The target is a DUF6396 domain-containing protein from Massilia, possibly just one domain of it. Its site is mostly helical, with hydrophobic patches among charged side chains.

Target sequence: MALAGAYLKAERCDAEEAMVMCAYKQGHGPAAYDLGVTARLFKNFAAALEYYQAGTRFGSKESAAALMFIFDTEEWSLRDKQDQVALREIGIMPDTERKSRYDQISDALDLNPDLKLIRLDQVLPLPPAELPTWKGIQDVIEPDPEGPPSY

The starting design is a 67-residue minibinder: MFKAMIYILQGVIDQLDYEEKIKKFKRLDDIFIANDEEGLKELVAEIKEEYGDILEAAMKKFEEEHN

Predicted structure:
């Protein structure tokens, strides 16, 4: 029946998202960023933050910048009012310190996209977790291995 | 200015069909993250040509919400 054909064509968007999701699960930073952008477009801000956080761990400077802008006070003044309400409902508020930390991480990834940010969640746990103190970006970065670099 | 137009175009893009919405939003977001003023001018010109009435309404809504 022609009706079944119409339903199959409508599901093509789901197939494209599944392919990006596969790359994300493999640790692909640009895929995580893309999922975050898509989640934000459809107003799923909780998912967007999770994807951007994962993307930052994967070395995506764009994901770190996106998180920086989410906490930026000046961006909040320009943001659609309904989006502000949705962000507040999941515990997101303007936060100068979180903005500053993500800004520093974004700059570091711009210079060296191979940084290992294994302690990202310890220095920048997503709200509603409280923001712990840190000594600087060195608290996020894995120390160099002893001797020559290895992969 | 630059950032205001980013949020105005987001309002336009939110009203588009699913496939167009995703493509234009990803492009807009790349422009925003890179602070790409020339890319923004190009996207504005395209949206004005294709969706001029929607763009004008989005600009009025932005002014009302941020006056």
């Amino acid at each position: 029946m022609a009706l079944a054909g119409a339903y199959l064509k409508a599901e093509r968007c789901d197939a494209e998202e599944a392919m990006v999701m596969c790359a994300y699960k493999q640790g692909h930073g640009p895929a995580a960023y893309d999922l975050g952008v898509t989640a934000r477009l459809f107003k799923n801000f909780a998912a967007a933050l999770e994807y951007y956080q994962a993307g930052t761990r994967f070395g995506s400077k764009e994901s770190a910048a996106a998180l920086m802008f989410i906490f930026d006070t000046e961006e909040w003044s320009l943001r659609d009012k309904q989006d502000q309400v949705a962000l507040r409902e999941i515990g997101i508020m303007p936060d100068t310190e979180r903005k500053s930390r993500y800004d520093q991480i974004s700059d570091a990834l711009d210079l060296n996209p191979d940084l290992k940010l294994i302690r990202l969640d310890q220095v920048l746990p997503l709200p509603p977790a409280e923001l712990p103190t840190w000594k600087g970006i060195q608290d996020v970065i894995e120390p160099d291995p002893e001797g020559p670099p290895s992969y | 200015m630059f950032k205001a137009m980013i949020y105005i175009l987001q309002g336009v893009i939110d009203q588009l069909d699913y496939e167009e919405k995703i493509k234009k939003f990803k492009r807009l977001d790349d422009i925003f993250i890179a602070n790409d003023e020339e890319g923004l001018k190009e996207l504005v010109a395209e949206i004005k040509e294709e969706y001029g009435d929607i763009l004008e309404a989005a600009m009025k809504k932005f002014e009302e919400e941020h006056n």

All structures here are predicted, and every verdict on binding is computed from them rather than measured. Each design makes replacements in the best binder so far, the parent sequence, and is compared with it.

Q: Binder Lys26 forms a salt bridge with the target's Asp34. What does K26S do?

A: Predicted affinity falls, and no reliable pose emerges. Serine is short and uncharged, so the lost charge pair is the likely cost.

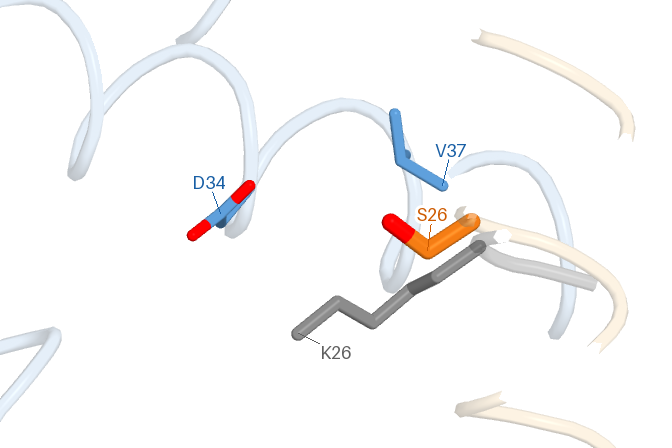
K26S beside target Asp34 and Val37, with the old side chain gray, the new one orange and target residues blue, as in all close-ups. In every panel, a dashed line is a polar contact in that particular model; a bond that most other predictions lack is treated as absent in the text.

Q: Binder Tyr7 hydrogen-bonds to the target's Glu75 and lies against Leu78 and Arg79. How does Y7R fare?

A: It is computed to be unfavorable, with no dependable pose. Arginine could pair with Glu75, but may be repelled by Arg79.

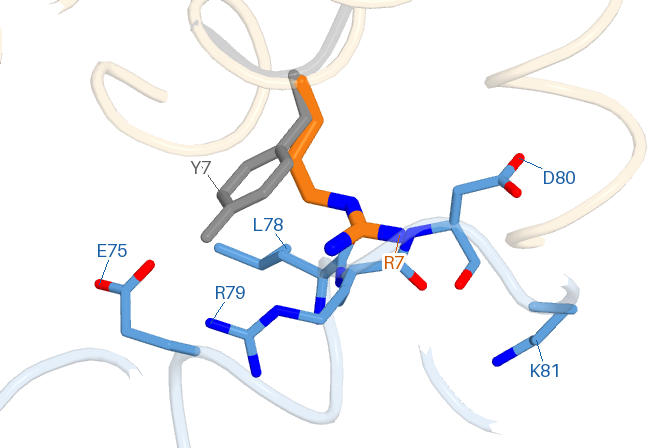
Y7R, overlaid on the parent's pose, near target Glu75, Leu78 and Arg79.

Q: What if Y7R comes with K3R and F32I? Binder Lys3 touches target Leu78 and pairs with Glu75, while Phe32 rests on target Phe69 and Glu75.

A: Predicted affinity falls and the placement is uncertain. Y7R is unfavorable alone, so the other two cannot be judged.

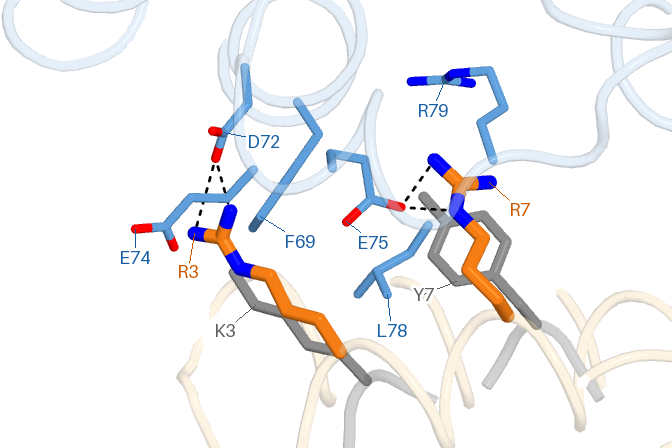
K3R and Y7R near target Glu74, Glu75, Leu78 and Arg79.

Q: Binder Ala4 grazes target Leu78, and Phe25 covers target Val37, Arg40 and Leu41. What follows from K3R, A4D and F25N?

A: The set is computed to be unfavorable and yields no trustworthy pose. Polar groups beside hydrophobic surfaces may be responsible, though no replacement is isolated.

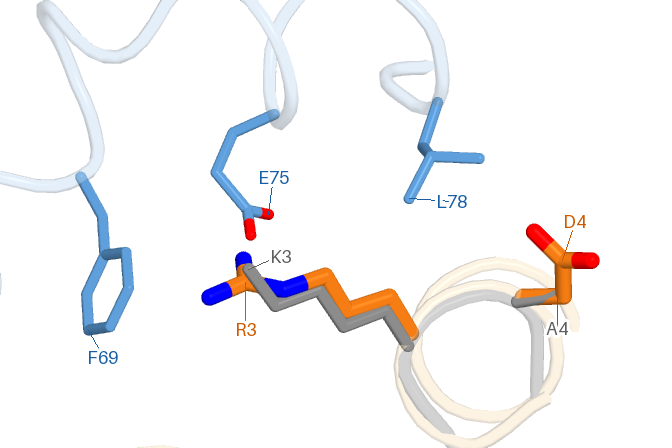
K3R and A4D, overlaid on the parent's pose, near target Phe69, Glu75 and Leu78.

Q: Binder Ile33 touches target Phe69, while loop residue Asp17 has no lasting contact. What about D17P and I33V, with Y7Q at the tyrosine?

A: Predicted affinity drops, with no clear pose. Lost ring packing or a loop constrained by proline could each contribute.

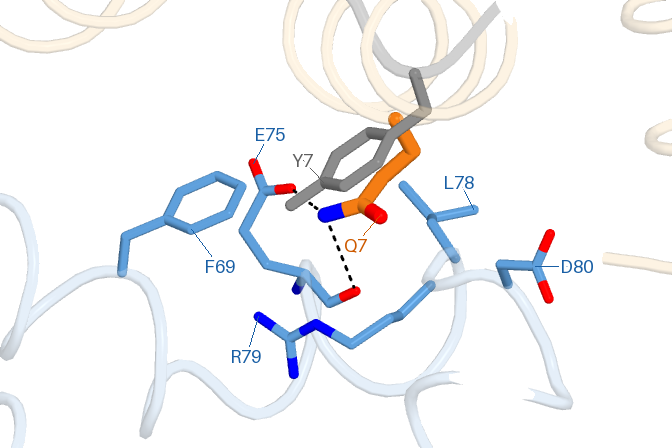
Y7Q near target Glu75, Leu78 and Arg79.

Q: Binder Asp14 pairs with target Lys43, and Tyr18 leans on target Phe42. How do A4G, D14K and Y18W fare?

A: They are computed to be unfavorable, and the model cannot place the binder reliably. Lysine facing lysine is one suspect, and helix-loosening glycine another.

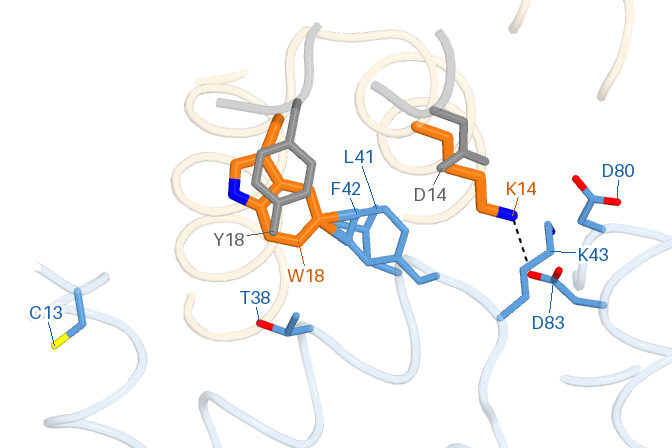
Y18W and D14K near target Leu41, Phe42 and Lys43.

Q: What happens when F25W alone enlarges the binder ring lying over target Val37, Arg40 and Leu41?

A: Predicted affinity falls, without a settled pose. Tryptophan may be too bulky for this patch.

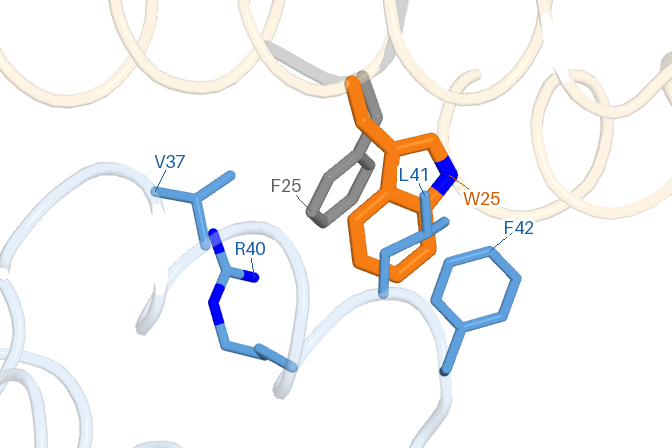
F25W, overlaid on the parent's pose, near target Val37, Arg40 and Leu41.

Q: Binder Phe32 sits against target Phe69 and Glu75, and Glu56 makes no steady contact. What do F32Q and E56Q bring?

A: Predicted affinity rises sharply, and this becomes the parent sequence. Gln32 still touches Phe69 and adds a hydrogen bond to Glu75, plausibly suiting this half-polar spot better than a ring. Gln56 remains off the interface, but its share is not separated.

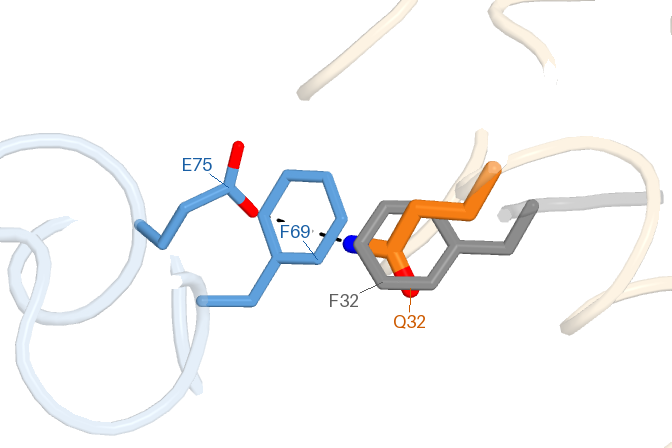
F32Q beside target Phe69 and Glu75.

Q: Binder Lys21 lies along target Leu41 and Phe42, and Lys61 pairs with target Asp80. What comes of K21R with K61E?

A: The pair is computed to be unfavorable. Arg21 touches only Leu41, and Glu61 loses contact, probably because an acid cannot replace the salt bridge to Asp80.

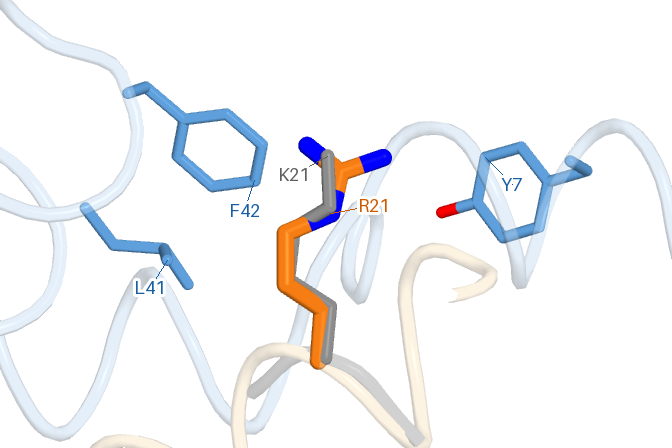
K21R near target Leu41 and Phe42.

Q: Binder Asp29 hydrogen-bonds to target Tyr33 and forms a salt bridge with Arg40. What does D29S do?

A: Predicted affinity rises, giving a new parent sequence. Ser29 keeps the hydrogen bond and nestles against target Val37, while binder Lys26 and Asp30 gain contacts with Tyr33. The smaller residue seems to let the helix settle, outweighing the lost bridge.

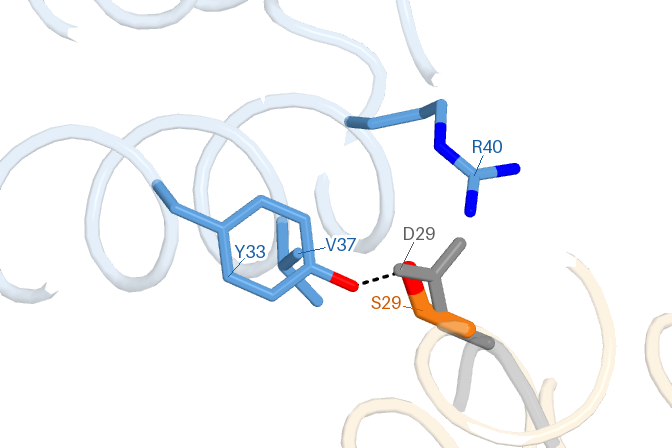
D29S among target Tyr33, Val37 and Arg40.

Q: Consider Y7F, D14G and F62V, where binder Tyr7 bonds to target Glu75, Asp14 pairs with Lys43, and Phe62 touches Leu78. What is the result?

A: The combination is computed to be strongly unfavorable. Phe7 keeps its packing but cannot make the hydrogen bond, and Gly14 and Val62 lose contact. Binder Lys3 and Gln10 also lose their links to target Glu75 and Asp83, so the damage is probably shared.

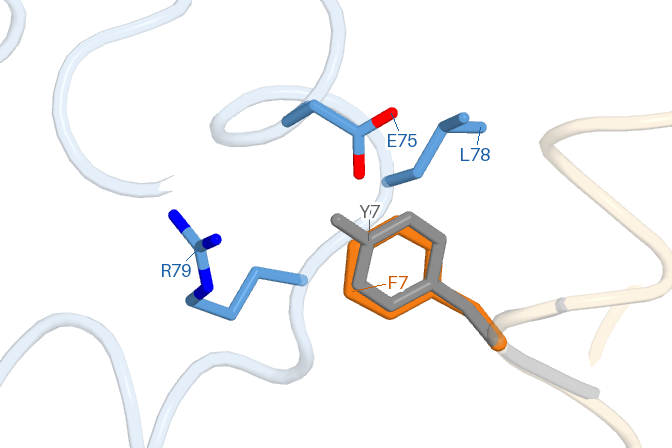
Y7F against target Glu75, Leu78 and Arg79.

Q: Binder Ile33 now touches target Tyr33, Glu62, Ala65 and Phe69. Binder Glu49 has no steady contact, and Glu65 lies by target Asp80 and Lys81. How do I33V, E49K and E65D fare?

A: They are computed to be favorable, and all enter the parent sequence. Val33 trades target Phe69 for Ala66, while Lys49 and Asp65 make no steady contact. A snugger fit or relief of repulsion from Asp80 could explain the gain.

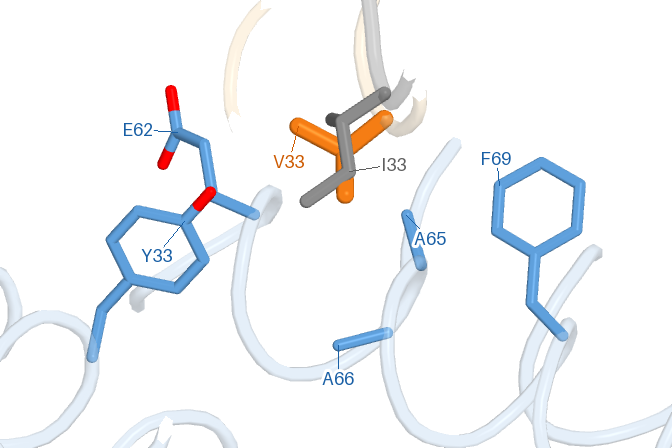
I33V among target Tyr33, Glu62, Ala65, Ala66 and Phe69.

Q: Binder Tyr7 now hydrogen-bonds to both target Glu75 and Arg79, and Tyr18 still meets Phe42. What about Y7N with Y18L?

A: Predicted affinity falls. Leu18 retains Phe42, but Asn7 touches only target Leu78, and the binder's links to Asp80 and Asp83 disappear. The lost hydrogen bonds likely matter.

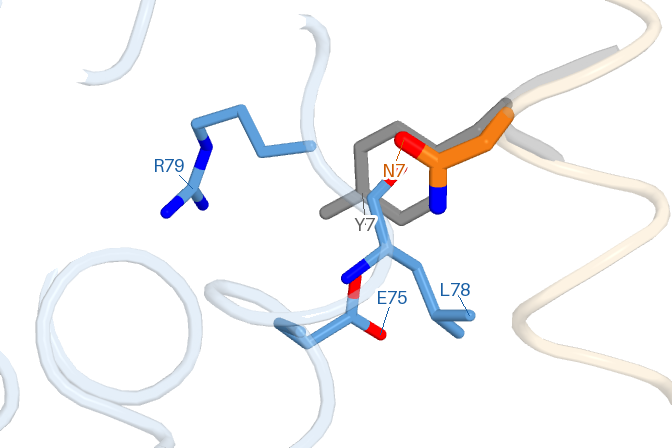
Y7N near target Glu75, Leu78 and Arg79.

Q: Binder Lys3 now pairs with target Glu74 and touches Leu78. What if K3L joins Y7N and Y18L?

A: Predicted affinity is about level with the parent sequence, which stays. Leu3 rests on target Phe69 and Glu74, Asn7 bonds to Glu75, and Leu18 keeps Phe42. Leucine at position 3 apparently offsets the cost of the other two.

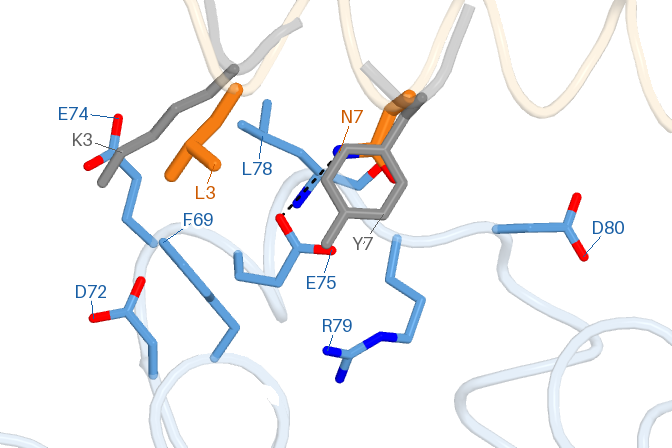
K3L and Y7N near target Phe69, Glu74, Glu75 and Leu78.

Q: Binder Lys21 touches target Leu41, Gln32 meets Phe69 and Glu75, and Phe62 meets Leu78. What do K21F, Q32I and F62L do?

A: Predicted affinity falls steeply, leaving no credible pose. Isoleucine cannot hydrogen-bond to Glu75, a plausible cause, although the other replacements may contribute.

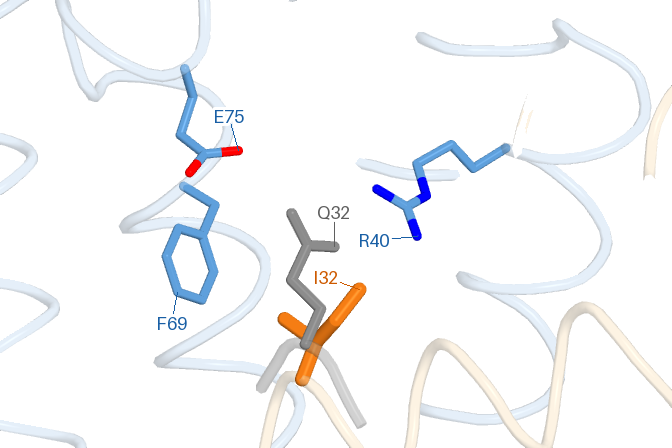
Q32I, overlaid on the parent's pose, near target Arg40, Phe69 and Glu75.

Q: Binder Asn35 sits in a loop without steady target contact. What is the effect of N35G?

A: The change is computed to be roughly neutral and is not kept. Glycine makes no contact either, which probably explains the indifference.

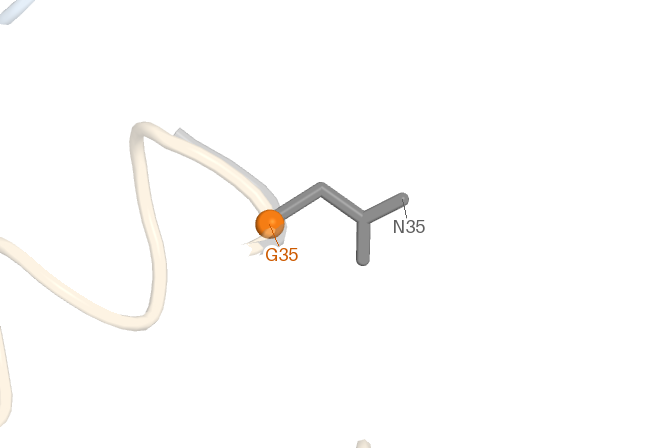
N35G, with no target residue close enough to draw.

Q: What if K3L and Y7N alter the binder's contacts around target Glu74, Glu75 and Arg79 while Tyr18 stays?

A: Predicted affinity holds about steady, and the parent sequence remains. Leu3 covers target Phe69, Glu74 and Glu75, and Asn7 bonds to Glu75 and touches Leu78. The result resembles the version with Y18L, suggesting that binder position 18 accepts either residue.

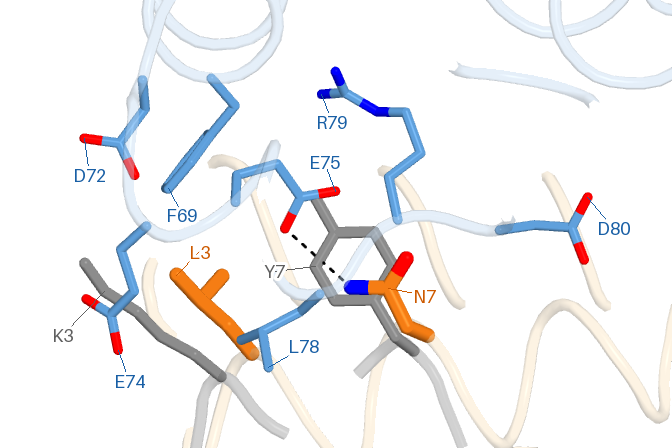
K3L and Y7N near target Phe69, Glu74, Glu75 and Leu78.

Q: Binder Tyr18 and Phe25 cover the target's patch from Val37 to Phe42, and Lys61 pairs with Asp80. How do Y18I, F25I and K61H fare?

A: Predicted affinity is essentially unchanged, so they are not adopted. Both isoleucines keep the old packing partners, and His61 hydrogen-bonds to Asp80. Aromatic rings seem dispensable on this patch if hydrophobic cover remains.

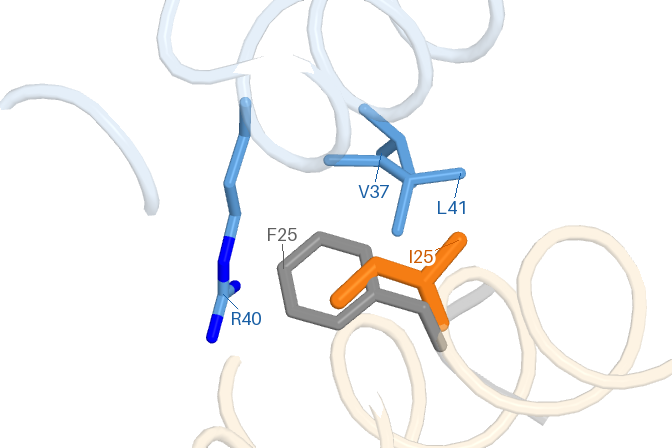
F25I against target Val37, Arg40 and Leu41.

The best design overall carries F32Q, E56Q, D29S, I33V, E49K and E65D, and its predicted affinity is far above that of the start: MFKAMIYILQGVIDQLDYEEKIKKFKRLSDIQVANDEEGLKELVAEIKKEYGDILQAAMKKFEEDHN

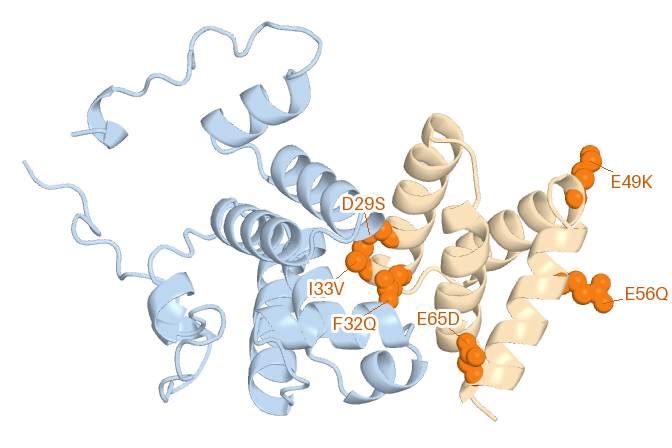
The final complex, with the target pale blue, the binder pale orange and side chains that differ from the start as orange spheres.

What does this target want? The predictions favor hydrophobic side chains at binder positions 18, 22 and 25, covering target Val37, Leu41 and Phe42, with Phe or Ile rather than Trp at 25. Around target Tyr33, they favor a small hydroxyl at binder position 29, and the best design places a compact valine at 33. Target Glu75 appears to want hydrogen bonds from binder Gln32 and Tyr7, though Asn7 is tolerated alongside Leu3. Binder Phe62 and His66 help cover target Leu78.

The predictions also favor keeping binder Lys26 opposite target Asp34 and, less certainly, binder Asp14 opposite Lys43 and a hydrogen-bond donor at 61 opposite Asp80. They argue against arginine at binder position 7 and, on evidence from combined replacements, against isoleucine at 32 and like charges facing target Lys43 or Asp80.